# Mutations on a three-helix minibinder against a PadR family regulator

The target is a PadR family transcriptional regulator from the Terrabacteria group.

Target sequence: MADARLLLLVSLSDGPKHGYAIQADIESFSATRLGPGTLYGALSSLERDGLIQALPVDQRRRPYQITRIGREQLRQQLDELERIRQRVTSAVT

Starting binder, the first incumbent: GAREQTERVFRVFVRGRALVEELYRRPSPEGIREVRRLQRRLAREVAELERIGAAAGTAEAEELVAKAFDFEDMVDHFVHQYLNQ

Co-folded model of the target and the binder:
């Protein structure tokens, strides 16, 4: 299963979101409900690595935005997962 | 002062994170009551931080307040889903 960092990058790929919005989005597309500690731990980790950045507070919430480096990392990880999927799909069919 | 109140908000928030993660793992009416009590405590401590003018006084305090509002949203959403299945 994809780890929290990957799920966060996927969620942020279509625009900035604050913490709750990210949690809700991830639950919607992956059926995974990240706990707040896991969520903020992963956000801090991604920010430290330069894959996302915090935006100014908006309506008392802190939005995060994926960076150019973050998008490249996401694309590389998705390409890797697609290669894995193709290996399994080809073997089954 | 401002530092002590920020630390108080932080301690309540950290406890709240742990309670919500446990509630997600093992949902229960008692767990909801406990998280709701904590949520009310957190709201009061944030309100005090705002009353003394400290909520935007440092980047740390501003971040903590924003996380507290996210936490409130997460709790409200979970409880609504639990009560409606």
């Amino acid at each position: 299963m994809a780890d929290a960092r990957l799920l966060l990058l996927v969620s942020l790929s279509d625009g900035p979101k604050h913490g709750y919005a990210i949690q809700a989005d991830i639950e919607s597309f992956s059926a995974t409900r990240l706990g707040p500690g896991t969520l903020y731990g992963a956000l801090s980790s991604l920010e430290r690595d330069g894959l996302i950045q915090a935006l100014p507070v908006d309506q008392r919430r802190r939005p995060y935005q994926i960076t150019r480096i973050g998008r490249e990392q996401l694309r590389q990880q998705l390409d890797e997962l697609e290669r894995i999927r193709q290996r399994v799909t080809s073997a089954v069919t | 002062g401002a530092r002590e109140q920020t630390e108080r908000v932080f301690r309540v928030f950290v406890r709240g994170r742990a309670l919500v993660e446990e509630l997600y793992r093992r949902p229960s009416p008692e767990g909801i009551r406990e998280v709701r009590r904590l949520q009310r405590r957190l709201a009061r401590e944030v309100a005090e931080l705002e009353r003394i003018g400290a909520a935007a006084g440092t980047a740390e305090a501003e971040e903590l307040v924003a996380k507290a509002f996210d936490f409130e949203d997460m709790v409200d959403h979970f409880v609504h889903q639990y009560l409606n299945q």

The effect of every sequence change is inferred from how a structure prediction model rates the interface, so structures and outcomes alike are computed, not measured.

## R to V at position 17, E to D at position 21

Problem: Does changing R to V at position 17 together with E to D at position 21, both in the binder's helix 1, weaken the predicted interaction between the binder and the target?

Solution: No, the interaction is predicted to tighten, and this mutant becomes the incumbent. R17 rests against the target's P36, and V17 still does. E21 touches G35 and hydrogen-bonds to the backbone of G37 and T38; the shorter D21 only grazes G35, P36 and G37. Elsewhere, binder F13 gains contact with Y40. A likely reason is that uncharged valine suits proline better than arginine does, though the two mutations are not separated.

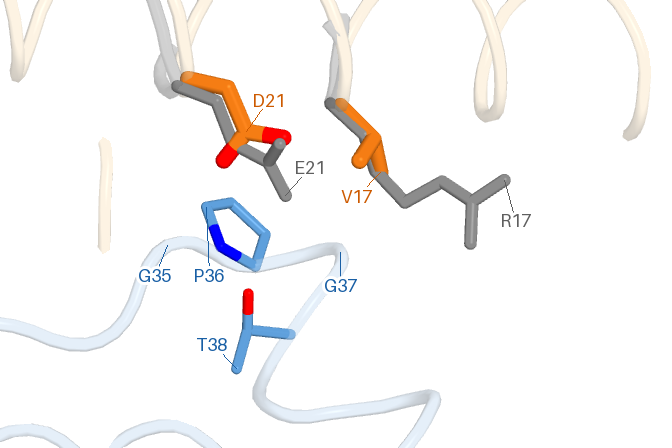
Close-up of R17V and E21D near the target's G35, P36, G37 and T38, with the old side chains in gray, the new ones in orange and the target's residues in blue. Only one of the repeated predictions is pictured each time, with dashes for its possible hydrogen bonds; some don't hold up in repeat predictions, and the text doesn't count them.

## Y to L at position 24, F to Y at position 69

Problem: True or false: the mutant with Y to L at position 24 (helix 1) and F to Y at position 69 (helix 3) is predicted to bind the target less tightly than the incumbent does.

Solution: True, it is predicted to bind less tightly, so the incumbent stays. Y24 hydrogen-bonds to the target's Q23 and lies against R33 and G35; L24 keeps only R33. Y69 holds the old contacts with R60 and R61 and adds a hydrogen bond to R60, while binder E50 loses its salt bridge with that same arginine. Leucine has no polar group to offer Q23, which may account for part of the loss.

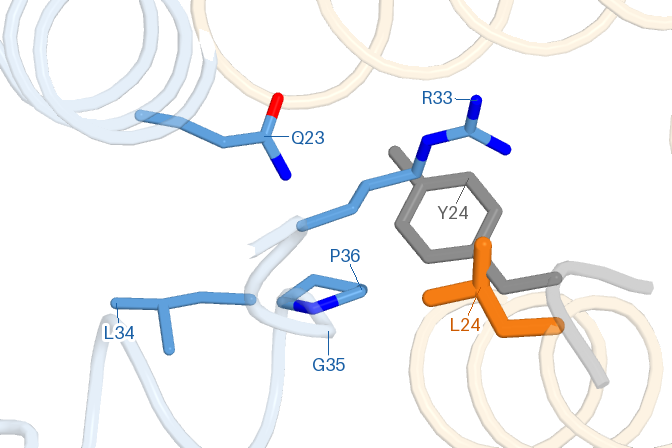
Close-up of Y24L with the target's Q23, R33, L34, G35 and P36.

## M to F at position 74, F to Y at position 78

Problem: Say whether M to F at position 74 and F to Y at position 78, both in helix 3, hurt or help the binder's predicted binding to the target.

Solution: They hurt, and by a large margin in the prediction; the incumbent is unchanged. M74 sits among the target's Y20, Q23, P36, L39 and Y40. F74 keeps most of that company, gaining G19 and losing Y40. Y78 stays against R33, as F78 did. Binder Y24 also loses its hydrogen bond to Q23. These modest shifts don't fully explain so large a drop; perhaps the rigid ring fits less well than flexible methionine.

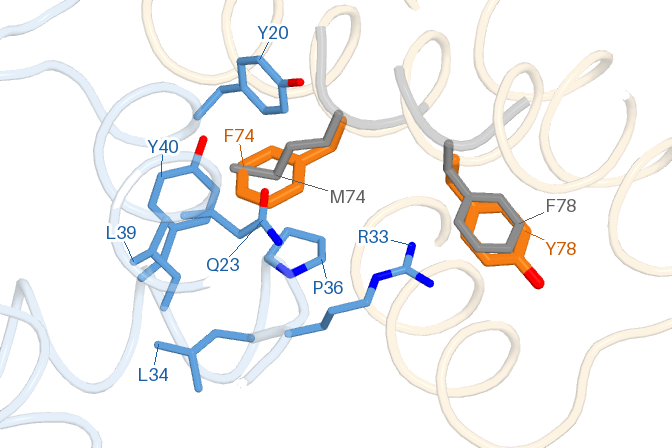
Close-up of M74F and F78Y with the target's Y20, Q23, R33, L34, P36, L39 and Y40.

## V to W at position 20, F to D at position 69

Problem: If you have time, could you check for me whether V to W at position 20 (helix 1) with F to D at position 69 (helix 3) is predicted to give the target a stronger partner than the incumbent?

Solution: No, a much weaker one is predicted, and the mutant is dropped. V20 touches only the target's P36, whereas W20 spreads over R33, G35 and P36. D69 stays beside R60 and R61 and forms salt bridges with both. Yet binder Y24 loses its hydrogen bond to Q23 and its contact with G35, and H77 loses its hydrogen bond to Y20. Bulky tryptophan may disturb these neighbors; the new salt bridges evidently don't compensate.

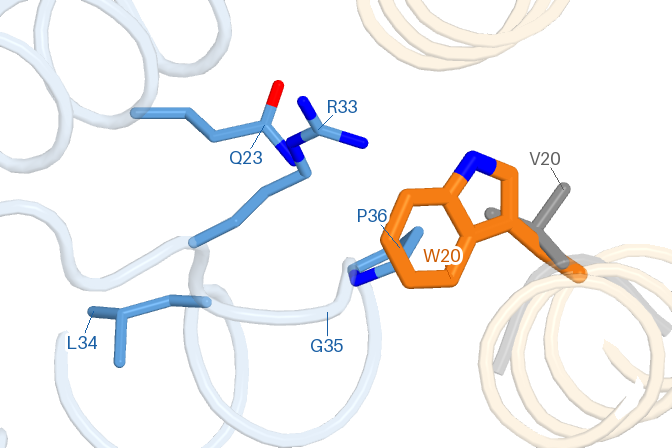
Close-up of V20W with the target's Q23, R33, L34, G35 and P36.

## E to W at position 50, F to E at position 69

Problem: Would one anticipate the mutant with E to W at position 50 (helix 2) and F to E at position 69 (helix 3) to bind the target less well than the incumbent?

Solution: No; comparable binding is predicted, and the incumbent stays. E50 forms a salt bridge with the target's R60, which W50 can only lie against. E69 keeps F69's contacts with R60 and R61 and adds a salt bridge with R61. One charge pairing goes and another arrives, which may be why the result is level.

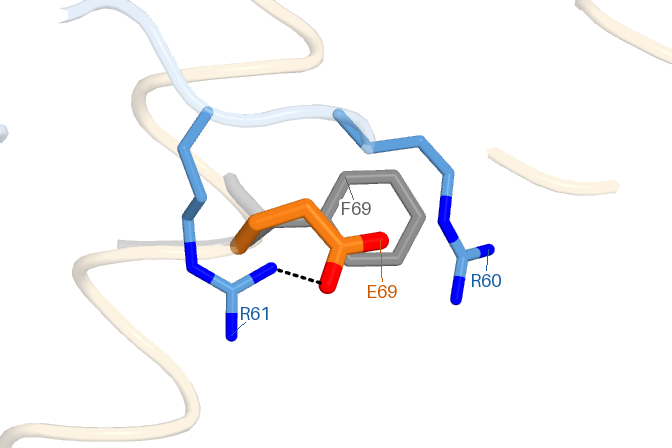
Close-up of F69E with the target's R60 and R61.

## K to N at position 67, H to Y at position 77

Problem: Does combining K to N at position 67 with H to Y at position 77, both in helix 3, weaken the predicted interaction between the binder and the target?

Solution: Yes, it is predicted to weaken the interaction greatly, and the incumbent holds. N67 stays against the target's Y40, and its backbone now hydrogen-bonds there. H77 hydrogen-bonds to Y20; Y77 still touches Y20 but sends its hydrogen bond to E27. Meanwhile binder E62 loses its salt bridge with R62, and F78 loses R33. Those losses may outweigh the gains, but which mutation causes them is unclear.

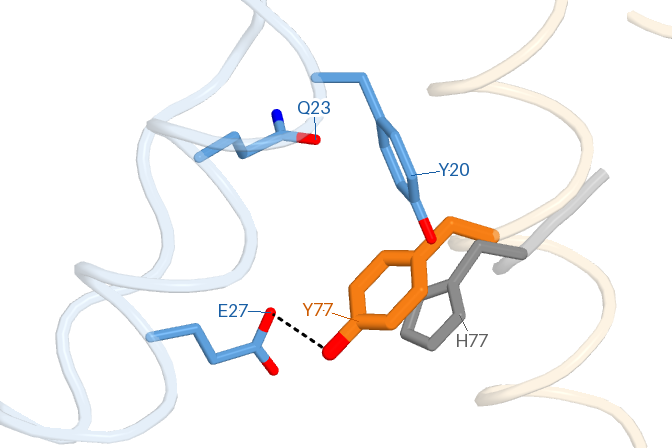
Close-up of H77Y with the target's Y20, Q23 and E27.

## A to F at position 66, K to T at position 67

Problem: True or false: the mutant with A to F at position 66 and K to T at position 67, neighbors in helix 3, is predicted to bind the target less tightly than the incumbent does.

Solution: True, far less tightly in the prediction, so neither mutation is kept. A66 rests on the target's R61, while F66 meets V57 instead. K67 lies against Y40, but the shorter T67 has no lasting contact. Binder E62 loses its salt bridge with R62, F69 loses R61 and D73 loses Y20. A large ring in place of a small alanine may force the helix to shift.

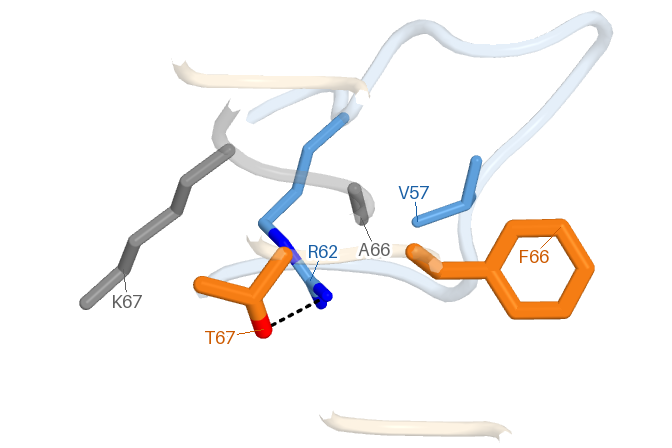
Close-up of A66F and K67T with the target's V57 and R62, the old binder laid onto the new pose.

## D to G at position 21, K to I at position 67

Problem: Say whether D to G at position 21 (helix 1) and K to I at position 67 (helix 3) hurt or help the binder's predicted binding to the target.

Solution: They hurt, again by a large margin in the prediction, and the incumbent survives. D21 has only a light touch on the target's G35, P36 and G37, and G21 has none. I67 still lies against Y40, as K67 does, but binder F13 loses that tyrosine. Glycine, lacking a side chain, also tends to loosen a helix, which may contribute.

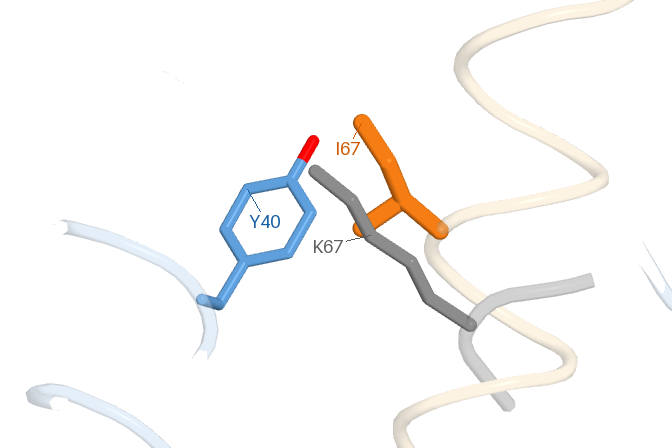
Close-up of K67I with the target's Y40.

## E to D at position 63, F to L at position 71

Problem: If you have time, could you check for me whether E to D at position 63 with F to L at position 71, both in helix 3, is predicted to give the target a stronger partner than the incumbent?

Solution: Yes, a stronger partner is predicted, and this mutant becomes the new incumbent. E63 has a salt bridge with the target's R62 and a hydrogen bond to Y64; D63 keeps the salt bridge alone. F71 merely brushes Y40, whereas L71 settles against P36, which binder D21 now touches too. Greasy leucine against proline is a plausible source of the gain, though the pair was tried only together.

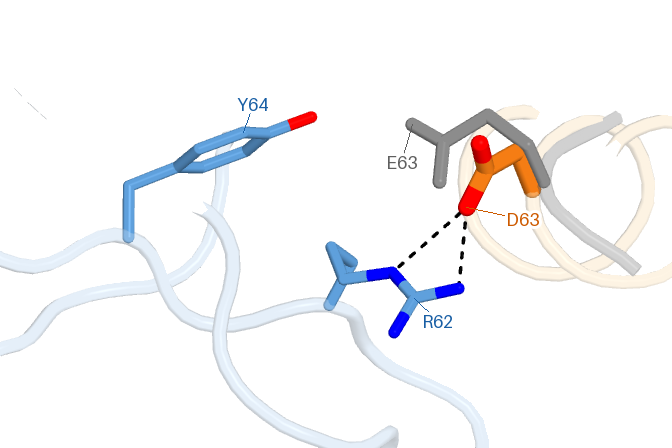
Close-up of E63D with the target's R62 and Y64.

## A to K at position 43, G to V at position 57

Problem: Would one anticipate the mutant with A to K at position 43 (helix 2) and G to V at position 57 (a loop) to bind the target less well than the incumbent?

Solution: No; binding is predicted to be about equal, and the incumbent stays. Neither position has a steady contact with the target before or after. The one change recorded is binder Y24 reaching L34. Side chains this far from the interface would be expected to matter little.

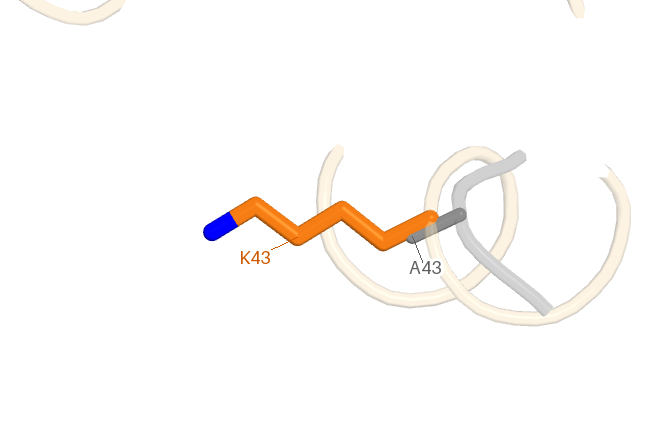
Close-up of A43K, with no target residue near enough to be drawn.

## F to M at position 13, F to V at position 78

Problem: Does replacing F with M at position 13 (helix 1) and F with V at position 78 (helix 3) weaken the predicted interaction between the binder and the target?

Solution: Yes, the predicted weakening is large, and the mutant is set aside. F13 lies against the target's Y40 and F78 against R33; M13 and V78 hold neither. Binder D21 and Y24 pick up contacts with G35, Q23 and L34, without rescuing the design. Losing two aromatic side chains at the interface probably costs more than those contacts return.

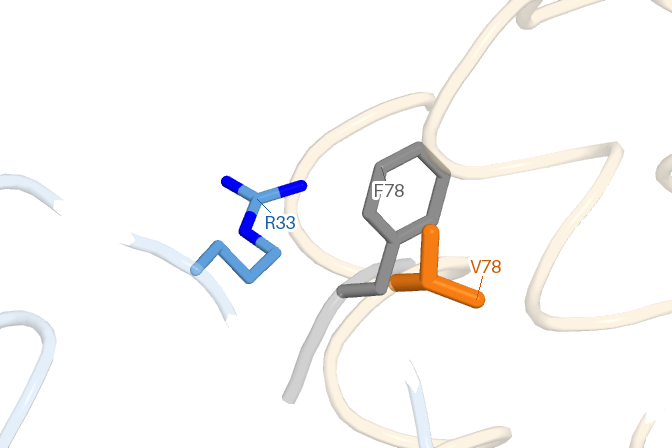
Close-up of F78V with the target's R33.

## Y to F at position 24, L to A at position 71

Problem: True or false: the mutant with Y to F at position 24 (helix 1) and L to A at position 71 (helix 3) is predicted to bind the target less tightly than the incumbent does.

Solution: True, and the predicted gap is large; the incumbent remains. Y24 hydrogen-bonds to the target's Q23 and lies against R33, G35 and P36, while L71 covers P36. For the mutant, the model settles on no trustworthy placement, so its new contacts can't be read. Phenylalanine lacks tyrosine's hydroxyl and alanine is smaller than leucine, so either change could contribute.

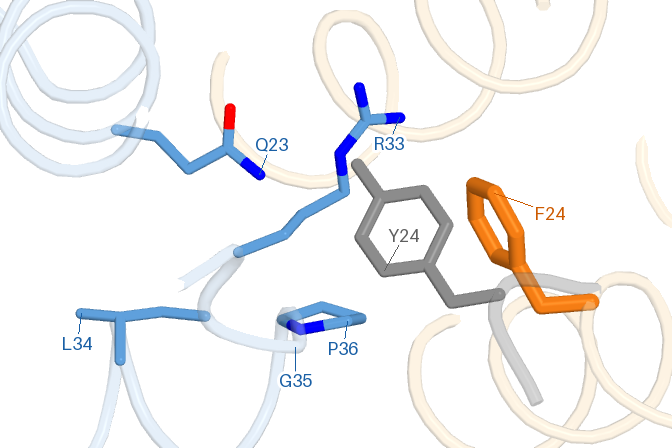
Close-up of Y24F with the target's Q23, R33, L34, G35 and P36.

## V to L at position 35, A to K at position 43

Problem: Say whether V to L at position 35 and A to K at position 43, both in helix 2, hurt or help the binder's predicted binding to the target.

Solution: Neither; the prediction is about level, and the incumbent is kept. Both positions lack steady target contacts before and after. Elsewhere, binder D70 gains the target's Y40 while H77 loses its hydrogen bond to Y20. Distance from the target again fits the small effect.

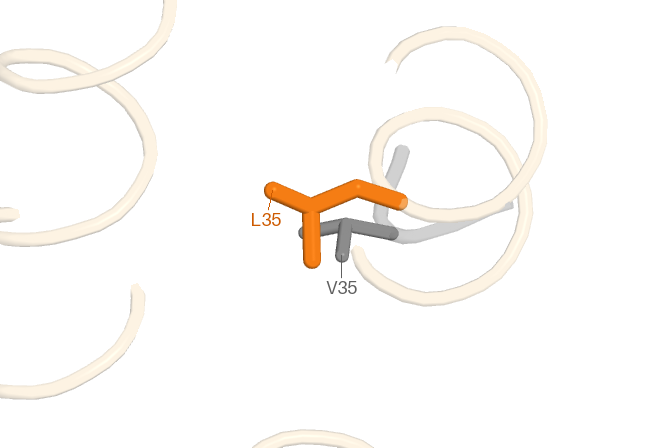
Close-up of V35L, with no target residue near enough to be drawn.

## E to Y at position 62, K to W at position 67

Problem: If you have time, could you check for me whether E to Y at position 62 with K to W at position 67, both in helix 3, is predicted to give the target a stronger partner than the incumbent?

Solution: No, a weaker one is predicted, and the incumbent stands. E62 touches the target's V57 and has a salt bridge with R62; Y62 only skims both. W67 stays against Y40, and its backbone gains a hydrogen bond there. Neutral tyrosine can't replace glutamate's charge beside an arginine, a likely part of the loss.

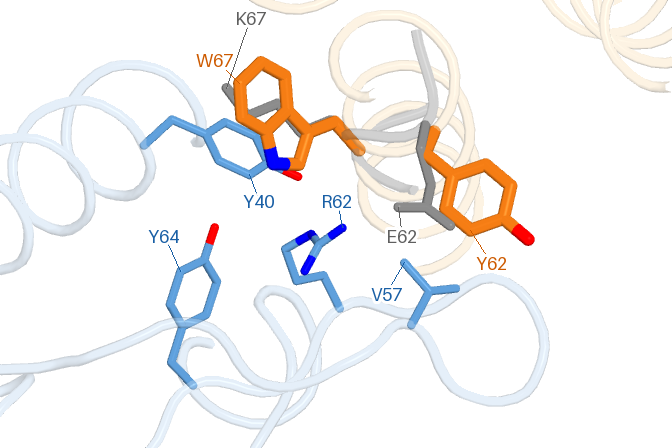
Close-up of E62Y and K67W with the target's Y40, V57, R62 and Y64.

## M to S at position 74, H to M at position 77

Problem: Would one anticipate the mutant with M to S at position 74 and H to M at position 77, both in helix 3, to bind the target less well than the incumbent?

Solution: Yes, far weaker binding is predicted, and the mutant goes no further. M74 covers the target's Y20, Q23 and P36; S74 keeps only a hydrogen bond to Q23. M77 still touches Y20 but loses H77's hydrogen bond to it. Small, polar serine probably leaves a greasy patch uncovered.

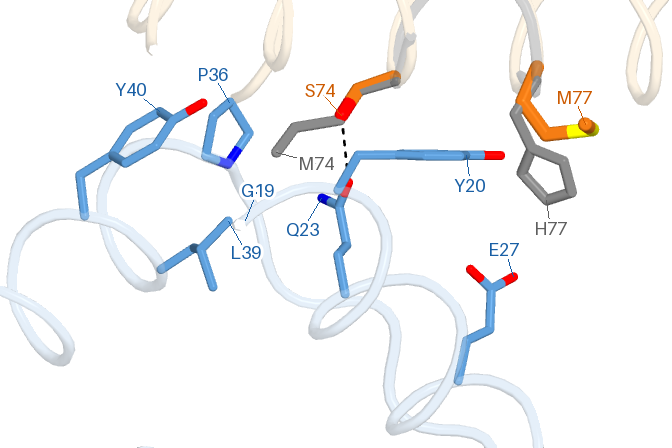
Close-up of M74S and H77M with the target's G19, Y20, Q23, E27, P36, L39 and Y40.

## V to Y at position 17, D to V at position 73

Problem: Does pairing V to Y at position 17 (helix 1) with D to V at position 73 (helix 3) weaken the predicted interaction between the binder and the target?

Solution: Yes, severely in the prediction, so the incumbent is untouched. Y17 touches more of the target than V17 does, adding G37 and Y40 to P36. V73 keeps D73's contact with Y20 but loses its salt bridge with R61. Binder F13 also loses Y40, and E62 its salt bridge with R62. The missing charge at position 73 is one plausible cause; crowding by Y17 could be another.

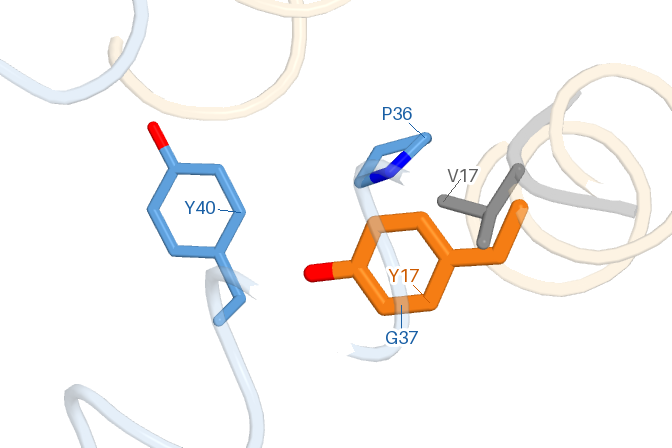
Close-up of V17Y with the target's P36, G37 and Y40.

## Y to E at position 24, M to E at position 74

Problem: True or false: the mutant with Y to E at position 24 (helix 1) and M to E at position 74 (helix 3) is predicted to bind the target less tightly than the incumbent does.

Solution: True, by a large predicted margin, and the incumbent holds. Y24 serves the target's Q23, R33, G35 and P36, and M74 covers Y20, Q23 and P36. The mutant's modelled placement is too uncertain to read contacts from. Putting a charge where methionine meets largely nonpolar surface is a likely handicap.

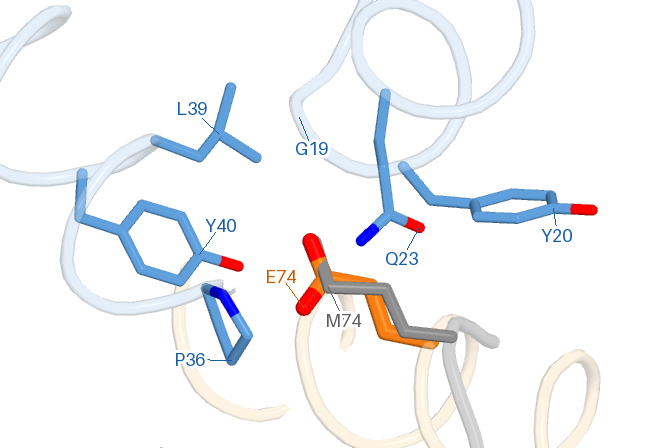
Close-up of M74E with the target's G19, Y20, Q23, P36, L39 and Y40, the mutant laid onto the earlier design's pose.

## Y to W at position 24, L to Q at position 71

Problem: Say whether Y to W at position 24 (helix 1) and L to Q at position 71 (helix 3) hurt or help the binder's predicted binding to the target.

Solution: They hurt, with a large predicted drop, and the incumbent is retained. Y24's hydrogen bond to the target's Q23 and L71's contact with P36 are both at stake, but the model again gives no reliable placement to show what replaces them. Polar glutamine is a poorer match than leucine for proline, which may be part of it.

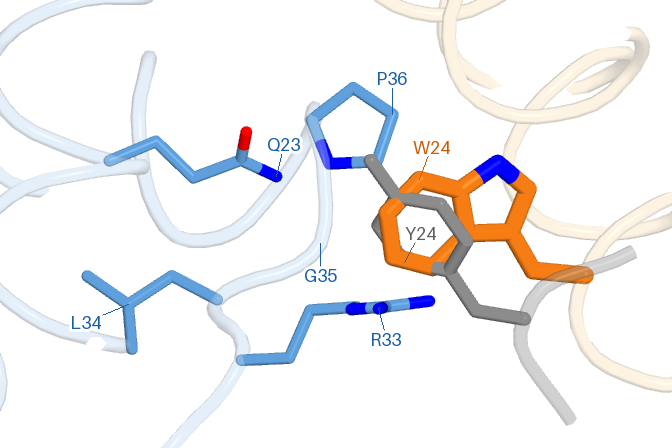
Close-up of Y24W with the target's Q23, R33, L34, G35 and P36.

## The final incumbent

The best design overall carries R17V, E21D, E63D and F71L, and is predicted to bind far better than the starting binder.

Final binder: GAREQTERVFRVFVRGVALVDELYRRPSPEGIREVRRLQRRLAREVAELERIGAAAGTAEAEDLVAKAFDLEDMVDHFVHQYLNQ

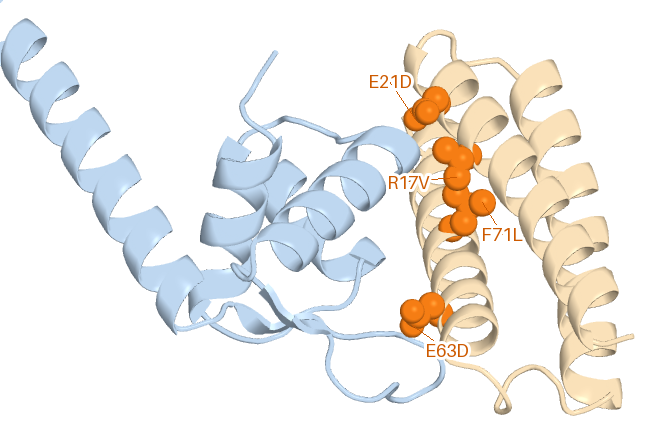
The whole final complex, with the target in pale blue, the binder in pale orange and the side chains that differ from the start as orange spheres.

## What this target wants from a binder

The predictions favor small or medium greasy side chains from the binder around the target's P36: valine at 17 and 20, leucine at 71, and flexible methionine at 74, which also reaches Y20 and Q23. Phenylalanine, serine and glutamate at 74 all come with large predicted losses, as do tyrosine at 17 and tryptophan at 20, each alongside a second mutation.

Tyrosine at 24 is favored for pairing a ring with a hydrogen bond to Q23; leucine, phenylalanine, glutamate and tryptophan there all belong to weaker predicted mutants. Phenylalanine at 13 and 78, histidine at 77 and lysine at 67 are also best left alone, though no mutation there was tested by itself.

The target's arginines, R60, R61 and R62, call for acidic partners: E50, E62, D63 and D73. Extra acid at 69 is no sure gain, since glutamate there comes out level and aspartate far worse, each in a different pair. Aspartate at 21 is favored over glycine, and alanine at 66 over phenylalanine, with the same doubt about paired mutations. Positions 35, 43 and 57, away from the target, appear tolerant but offer little predicted benefit.